Q: The target is a 2'-5' RNA ligase family protein from Pedobacter.

Target sequence: MISNPPKYSIVIAPPQIGIDYVDHLKNELNSVIGWYNSRNSKAHITISEFTADGDELTKMTTNLKEIASYENPIHLNFEGVGNYANGAVFLKPDEVTKIEVGNLMRRIQKNLGVKNAYHSKDPHLSIGRKLSEENVQMALKMFAEVKLDFNCSHLVLRKFNPDLRQYEVFSEEFEFKGAQPKPVAQQSLF

Starting binder: MEIYRYRKQLVDNFAIEVEITVEDLGNGKKLVTVEARLLYSKKSNPENEEILAKISFIKEIDSKDLKEASRKALEFFFKAGLRQAEKLEKRLQ

Structure prediction before any mutation:
């Protein structure tokens, strides 16, 4: 089928134990408030979203592997939930996590080289979207004492599956290696 | 206040540890804190364990439900730990 180019998402994913636990939290919320937006999505923190054809994707993944290799592993800490007025609810990062992950996201976004990408501003590990005010307050109460901490040492590239209406892991080959970045003039791969 | 610690060795150098802390609130209620830790150690230094992930939560429950709630938490985290260890083995290969 030749139609719109596939949709991709670059994310930080918690380890599987964290993905499973967030799914458990979503199931608990679902049991109280009924079905809600993003109930079925797997836990992640979005860095960027974009569309790409095969040649664009190959260039982007080669570049992403290189720029990810310059990063050092980081530790993320989340405690309780926060919300936005638009009905979004997310696990709340501590201040250090928000700053360090935010800086990492900006470095990746700056060097990504993909046109018309959506770039997320603040790190969010979403629990739900478009919740009513009542349901937001329920989630804040239910999960006030939840903590999730994990080490992050790679990025994940996901591809949107339109049949499932969900992003699925496409590649996890973007390791943080702490390599020394080359001078920009020597990095002609961009 | 009672503290219970359970450990399951997973594949290779991974383990999952679950700590359940129980405080008696009186009136037939308990305050239960669960903390799960995914642990890793290198084969070259198996005694030096690193915490790769930690999950904790606190719940108030009826005392009669303590045993079942504890069993469910252990089952959940032991299963999740095994899935995690299997995923990490694939990635490391």
């Amino acid at each position: 089928m030749i139609s719109n180019p596939p949709k991709y998402s670059i994310v930080i994913a918690p380890p599987q134990i964290g993905i499973d636990y967030v799914d458990h939290l979503k199931n608990e919320l679902n049991s109280v408030i009924g079905w809600y937006n993003s109930r079925n999505s797997k836990a992640h923190i979005t860095i960027s979203e974009f569309t790409a054809d095969g040649d664009e994707l190959t260039k982007m993944t080669t570049n992403l592997k290189e720029i990810a290799s310059y990063e050092n592993p980081i530790h993320l800490n989340f405690e309780g939930v926060g919300n936005y007025a638009n009905g979004a609810v997310f696990l709340k990062p501590d201040e250090v996590t928000k700053i360090e992950v935010g800086n990492l996201m900006r470095r990746i976004q700056k060097n990504l080289g993909v046109k018309n990408a959506y770039h997320s501003k603040d790190p969010h590990l979403s629990i739900g979207r478009k919740l009513s005010e009542e349901n937001v307050q329920m989630a804040l109460k239910m999960f006030a004492e939840v903590k999730l901490d994990f080490n992050c040492s790679h990025l994940v590239l996901r591809k949107f599956n339109p049949d499932l209406r969900q992003y699925e892991v496409f590649s996890e080959e973007f390791e943080f290696k702490g390599a020394q970045p080359k001078p920009v003039a020597q990095q002609s791969l961009f | 206040m009672e503290i219970y610690r359970y450990r399951k060795q997973l594949v290779d150098n991974f383990a999952i540890e679950v700590e359940i802390t129980v405080e008696d609130l009186g009136n037939g209620k308990k305050l239960v804190t669960v903390e799960a830790r995914l642990l890793y150690s290198k084969k070259s230094n198996p005694e030096n364990e690193e915490i790769l992930a930690k999950i904790s939560f606190i719940k108030e429950i009826d005392s009669k439900d303590l045993k079942e709630a504890s069993r469910k938490a252990l089952e959940f985290f032991f299963k999740a730990g095994l899935r995690q260890a299997e995923k990490l083995e694939k990635r490391l290969q």

A: All structures and outcomes here are computed predictions, not measurements.

Q: In the model, does S56E tighten or loosen the complex?

A: Neither, so the start remains the reference. Position 56, in binder strand 4, hydrogen-bonds to target K147 through the backbone. Glutamate keeps that bond and rests against K147, but forms no salt bridge.

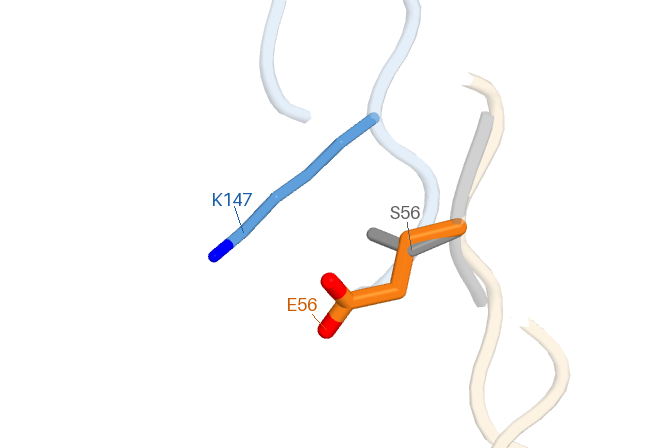
S56E beside target K147, with the old side chain gray, the new one orange and target residues blue. Only one of the repeated predictions is pictured each time, with dashes for its possible hydrogen bonds; the text goes by what most predictions agree on, which may be fewer bonds.

Q: Is predicted binding better after F57Y/F77V?

A: No, far worse, and both are dropped. In strand 4, Y57 still meets target Y21 but trades V146 for L148. In helix 1, the smaller V77 loses phenylalanine's hold on target I17 and Y21. The binder shifts, pairing differently with the target strand and losing its bonds to N151. Either mutation could be responsible.

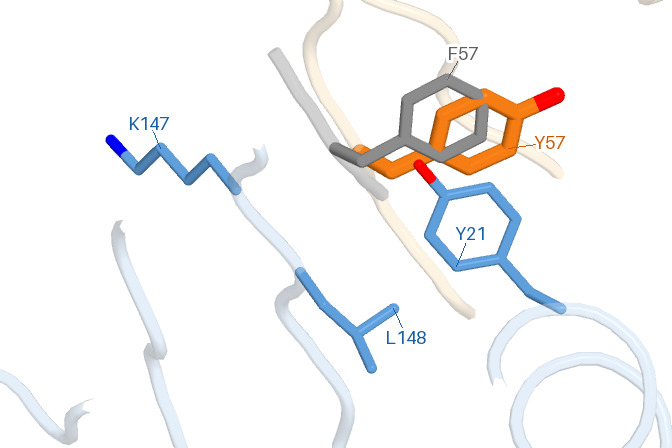
F57Y near target Y21, K147 and L148, with the old binder overlaid on the new pose.

Q: Rate A53V/I58T in the model: helps, hurts or neutral?

A: Helps, and this design becomes the reference. Both sit in strand 4. Alanine 53 touches only target F150, while valine also reaches P15 and I17, plausibly filling a hydrophobic gap. T58 lies against target E145 as isoleucine does, and its hydroxyl may better suit that charged neighbour. Neither can be credited alone.

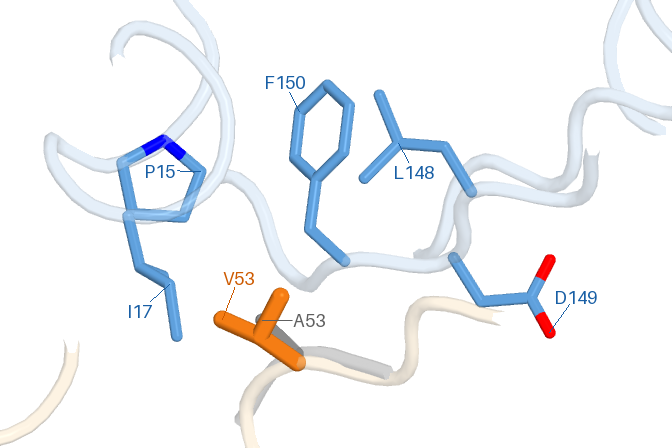
A53V with target P15, I17 and F150.

Q: What does Q84T do to the predicted strength of the complex?

A: Strengthens it, so T84 joins the reference. This helix 1 threonine gives up glutamine's contact with target P15 and its bond to the Q16 backbone, but still packs against Q16 and I17 and bonds to the I17 backbone. Binder F77 regains target I17 and binder A80 regains D20, suggesting that the shorter side chain lets the helix settle better.

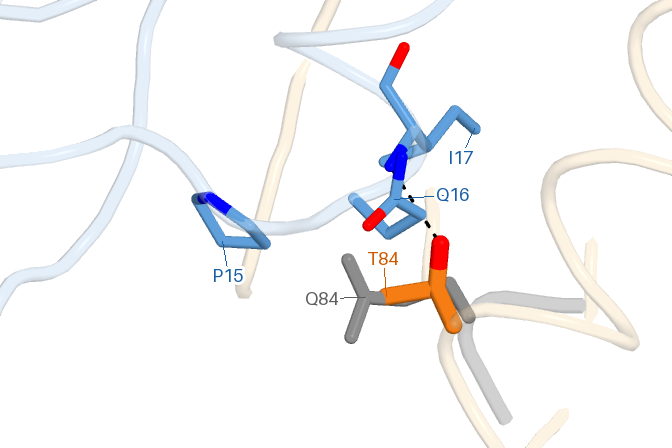
Q84T with target P15, Q16 and I17.

Q: Is I16V predicted to favour binding?

A: It is neutral and is not kept. Binder I16, in strand 2, only grazes target I17, so losing that contact with the shorter valine probably costs little.

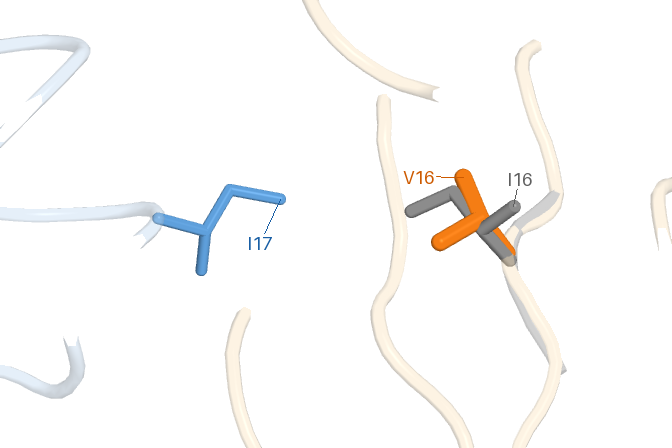
I16V near target I17.

Q: Does I51L tighten or loosen the modelled complex?

A: Neither, and the reference stands. Isoleucine in strand 4 hardly reaches target N151. With leucine, a backbone hydrogen bond to N151 appears, and binder K54 forms a salt bridge with target D149, without a net gain.

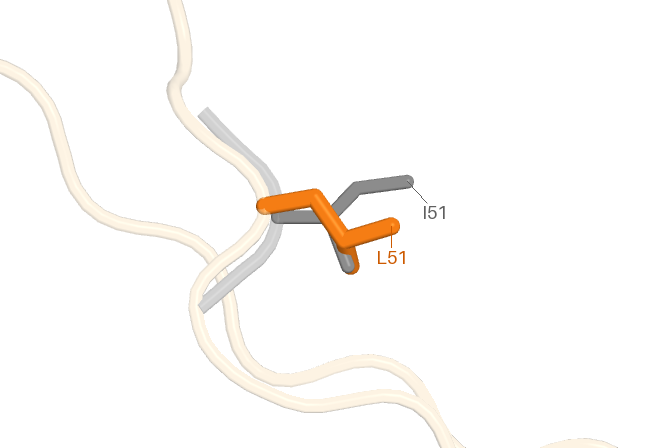
I51L, with no target residue close enough to draw.

Q: Is binding expected to improve with V53A/F57Y?

A: No, it is about unchanged, and neither is kept. A53 retreats from target P15 and I17 to F150 alone, while Y57 keeps phenylalanine's contacts with target Y21 and V146. Unless the effects cancel, valine is not essential and tyrosine is tolerated, which casts suspicion on F77V in the earlier F57Y/F77V design.

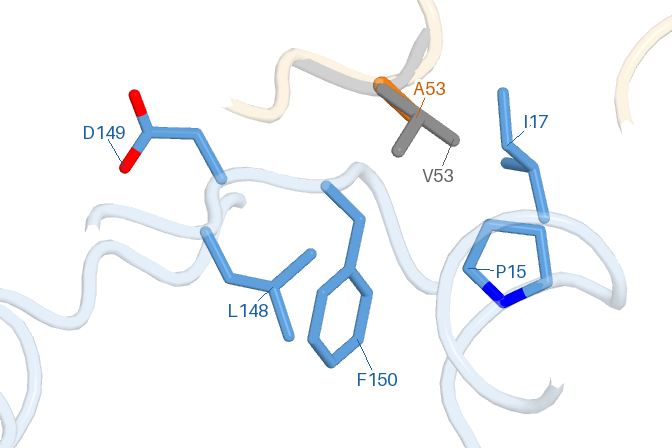
V53A with target P15, I17 and F150.

Q: How does F57Q rate in the predictions?

A: Neutral, so F57 stays. Glutamine still lies against target Y21 and V146 and adds a hydrogen bond to Y21. This site apparently does not need an aromatic ring.

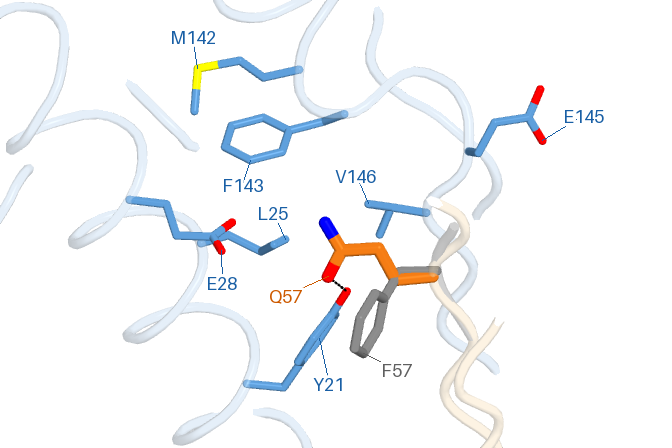
F57Q with target Y21, V146 and their neighbours.

Q: What does F76M/R91Y do to the complex's computed strength?

A: Weakens it greatly, and both are discarded. In helix 1, M76 keeps target Y21 and H24 but loses the ring's contact with D20. Arginine 91 packs against target H154 and E172, bonds to the E172 backbone and forms a salt bridge with E175, whereas uncharged tyrosine merely brushes E172. Either loss could matter.

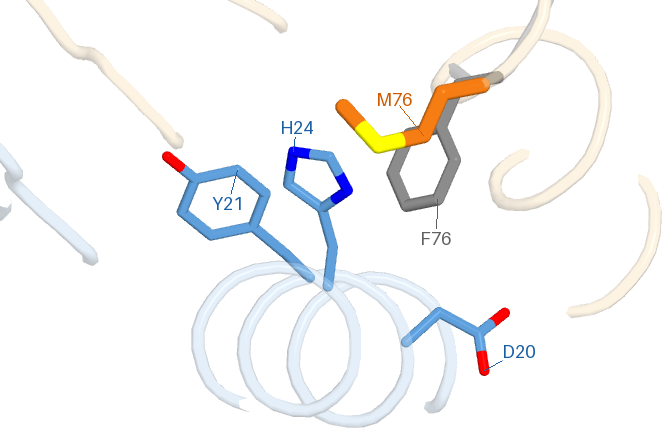
F76M with target D20, Y21 and H24.

Q: Is F77L/R91K a favourable change in the model?

A: No, unfavourable, so the reference holds. L77 loses target Y21 and scarcely reaches I17. K91 keeps the positive charge, yet retains only a faint contact with target E172. Both replacements seem to lack the reach of the originals, and their effects cannot be separated.

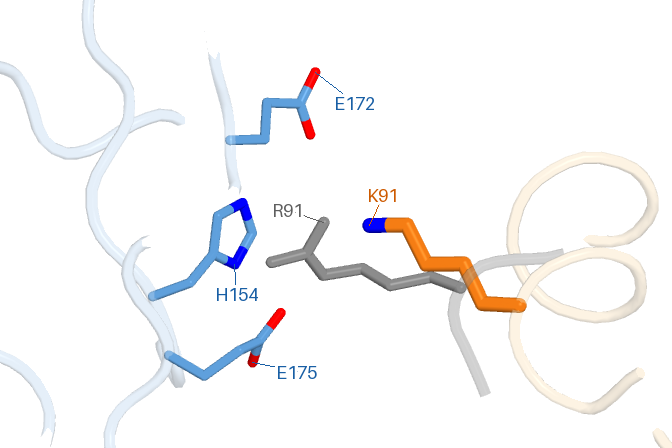
R91K with target H154, E172 and E175.

Q: Does K54R make the predicted complex tighter or looser?

A: Neither, and lysine stays. Both long, positive side chains lie against target D149 and preserve strand 4's backbone bond to it.

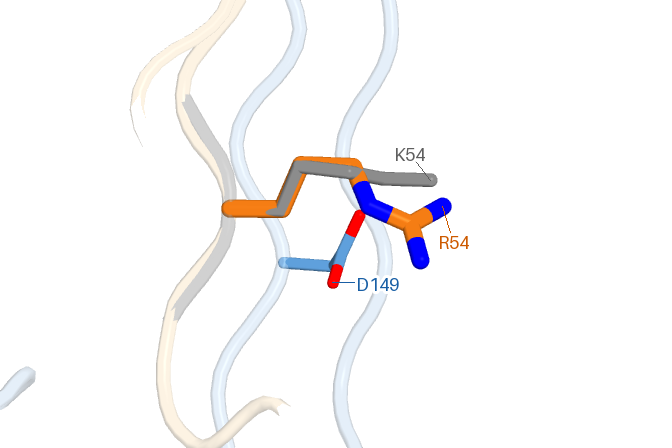
K54R beside target D149.

Q: Is modelled binding better after L52S/I55F?

A: No, much worse, and neither is carried forward. In strand 4, S52 keeps its backbone bond to target N151. F55 keeps isoleucine's contacts with target I17, Y21 and L148 and adds G18, but binder F77 loses I17, T84 loses its packing on Q16, and E50 its bond to N151. The ring may crowd the interface, though serine could also destabilize the strand.

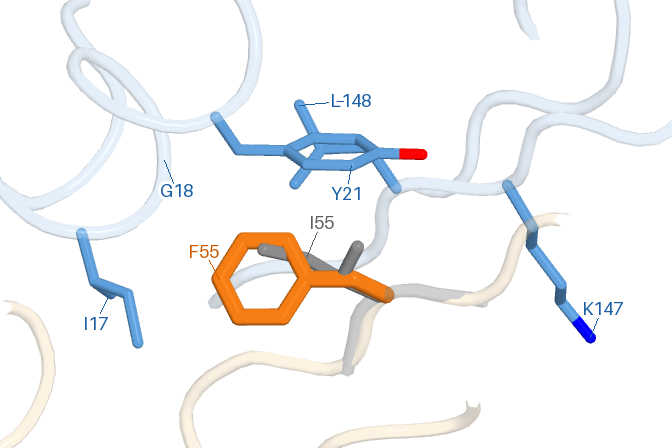
I55F with target I17, G18, Y21 and L148.

Q: Does K54R/A80T help or hurt in the model?

A: It is neutral and is set aside. R54 forms a salt bridge with target D149. In helix 1, T80 keeps alanine's packing against target I17 and D20 and adds a hydrogen bond to D20. Such polar bonds may gain little because they replace bonds to water.

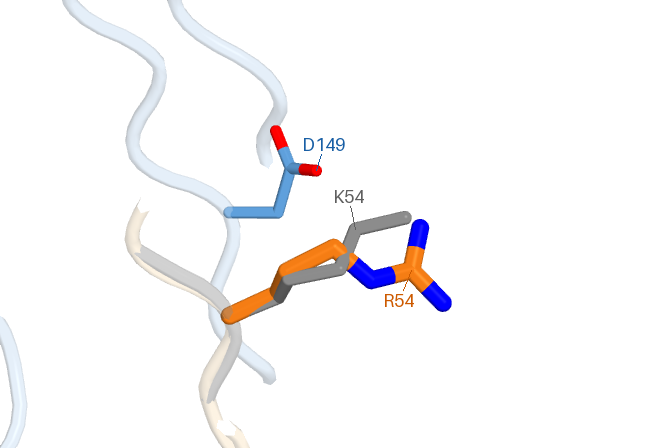
K54R with target D149.

Q: How does S56W/F77V affect predicted binding strength?

A: It weakens it sharply, and both are dropped. W56 keeps the backbone bond to target K147, packs against E145 and K147, and gains a backbone bond to Y21. However, V77 loses target Y21 and hardly touches I17, while binder I55 and F57 lose target L148 and V146, respectively. Tryptophan may contribute, but every design that shrinks F77 fares worse.

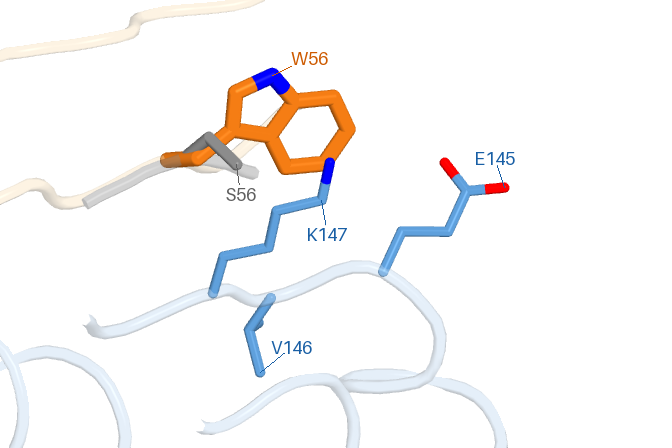
S56W with target E145, V146 and K147.

Q: Do the predictions favour K54Q/F57H?

A: They are neutral, leaving the reference unchanged. Q54 keeps the backbone bond to target D149 but loses the packing. H57, like glutamine there, hydrogen-bonds to target Y21 while staying against Y21 and V146. Both positions appear permissive.

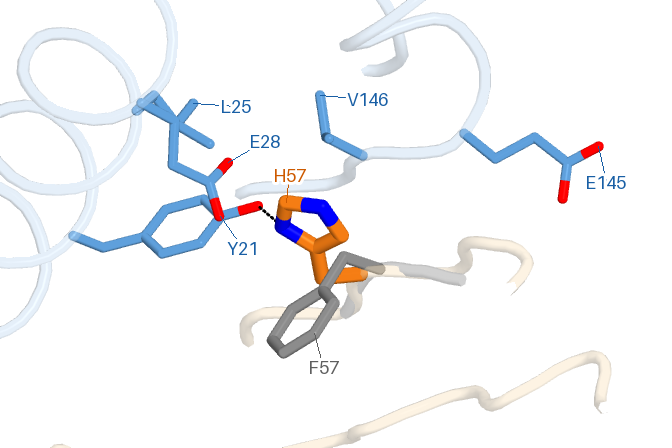
F57H with target Y21, V146 and nearby residues.

Q: Does S56A/R91Q tighten or loosen the computed complex?

A: Neither, and it is not adopted. A56 preserves the backbone bond to target K147. Q91 hydrogen-bonds to target E172 but gives up H154 and the E175 salt bridge. That bridge thus seems dispensable, pointing toward F76M and F77L in the earlier losses, although tyrosine or lysine at 91 could carry its own cost.

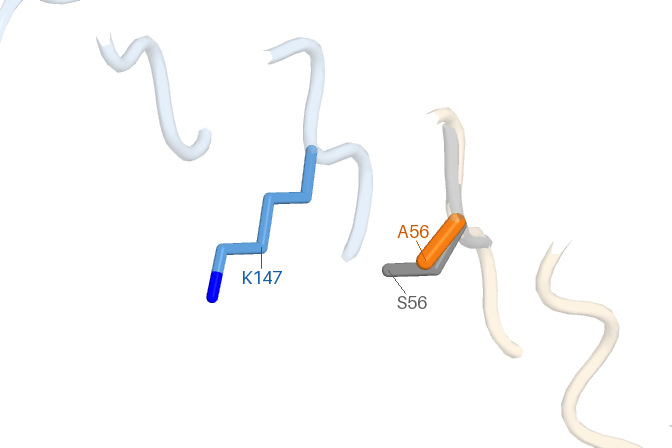
S56A beside target K147.

Q: Is predicted binding better with K87A?

A: No, about the same, so K87 stays. Alanine removes this helix 1 residue's hydrogen bond to target Q16, which apparently contributes little.

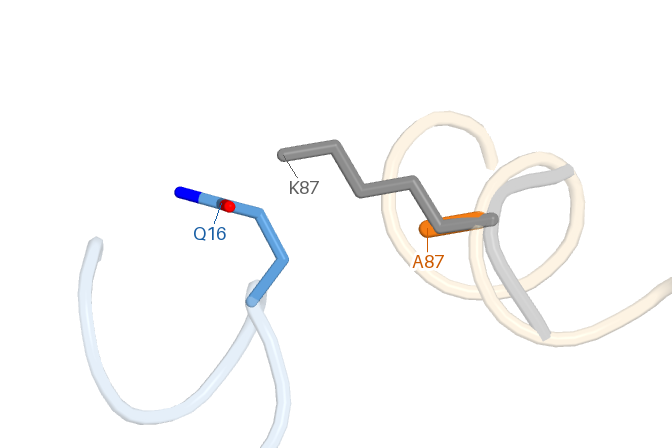
K87A near target Q16.

Q: Which design is best overall?

A: The one carrying A53V/I58T/Q84T. It is predicted to bind far better than the start, with a confidently modelled interface.

Final binder: MEIYRYRKQLVDNFAIEVEITVEDLGNGKKLVTVEARLLYSKKSNPENEEILVKISFTKEIDSKDLKEASRKALEFFFKAGLRTAEKLEKRLQ

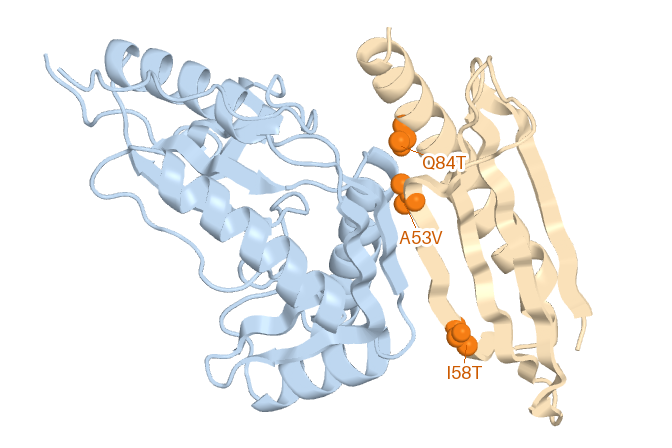
The final complex, with the target pale blue, the binder pale orange and the side chains that differ from the start as orange spheres.

Q: What does this target want from a binder?

A: The predictions favour a strand whose backbone, at binder positions 52, 54 and 56, pairs with target N151, D149 and K147. Beside it, hydrophobic side chains cover the target helix: binder I55 and F77 against I17 and Y21, and F76 against D20, Y21 and H24. Compact threonine at 84, next to target Q16 and I17, is the only gain traced to a single mutation. V53 and T58 help as a pair.

Binder positions 54, 57 and 87 accept different side chains, 56 tolerates alanine or glutamate, and 91 tolerates glutamine. Extra hydrogen bonds or salt bridges at 54, 57 and 80 bring no clear predicted benefit.

The predictions argue against shrinking F77 or F76 and against enlarging I55 to a ring, though each warning comes from paired mutations, and the evidence is strongest for F77.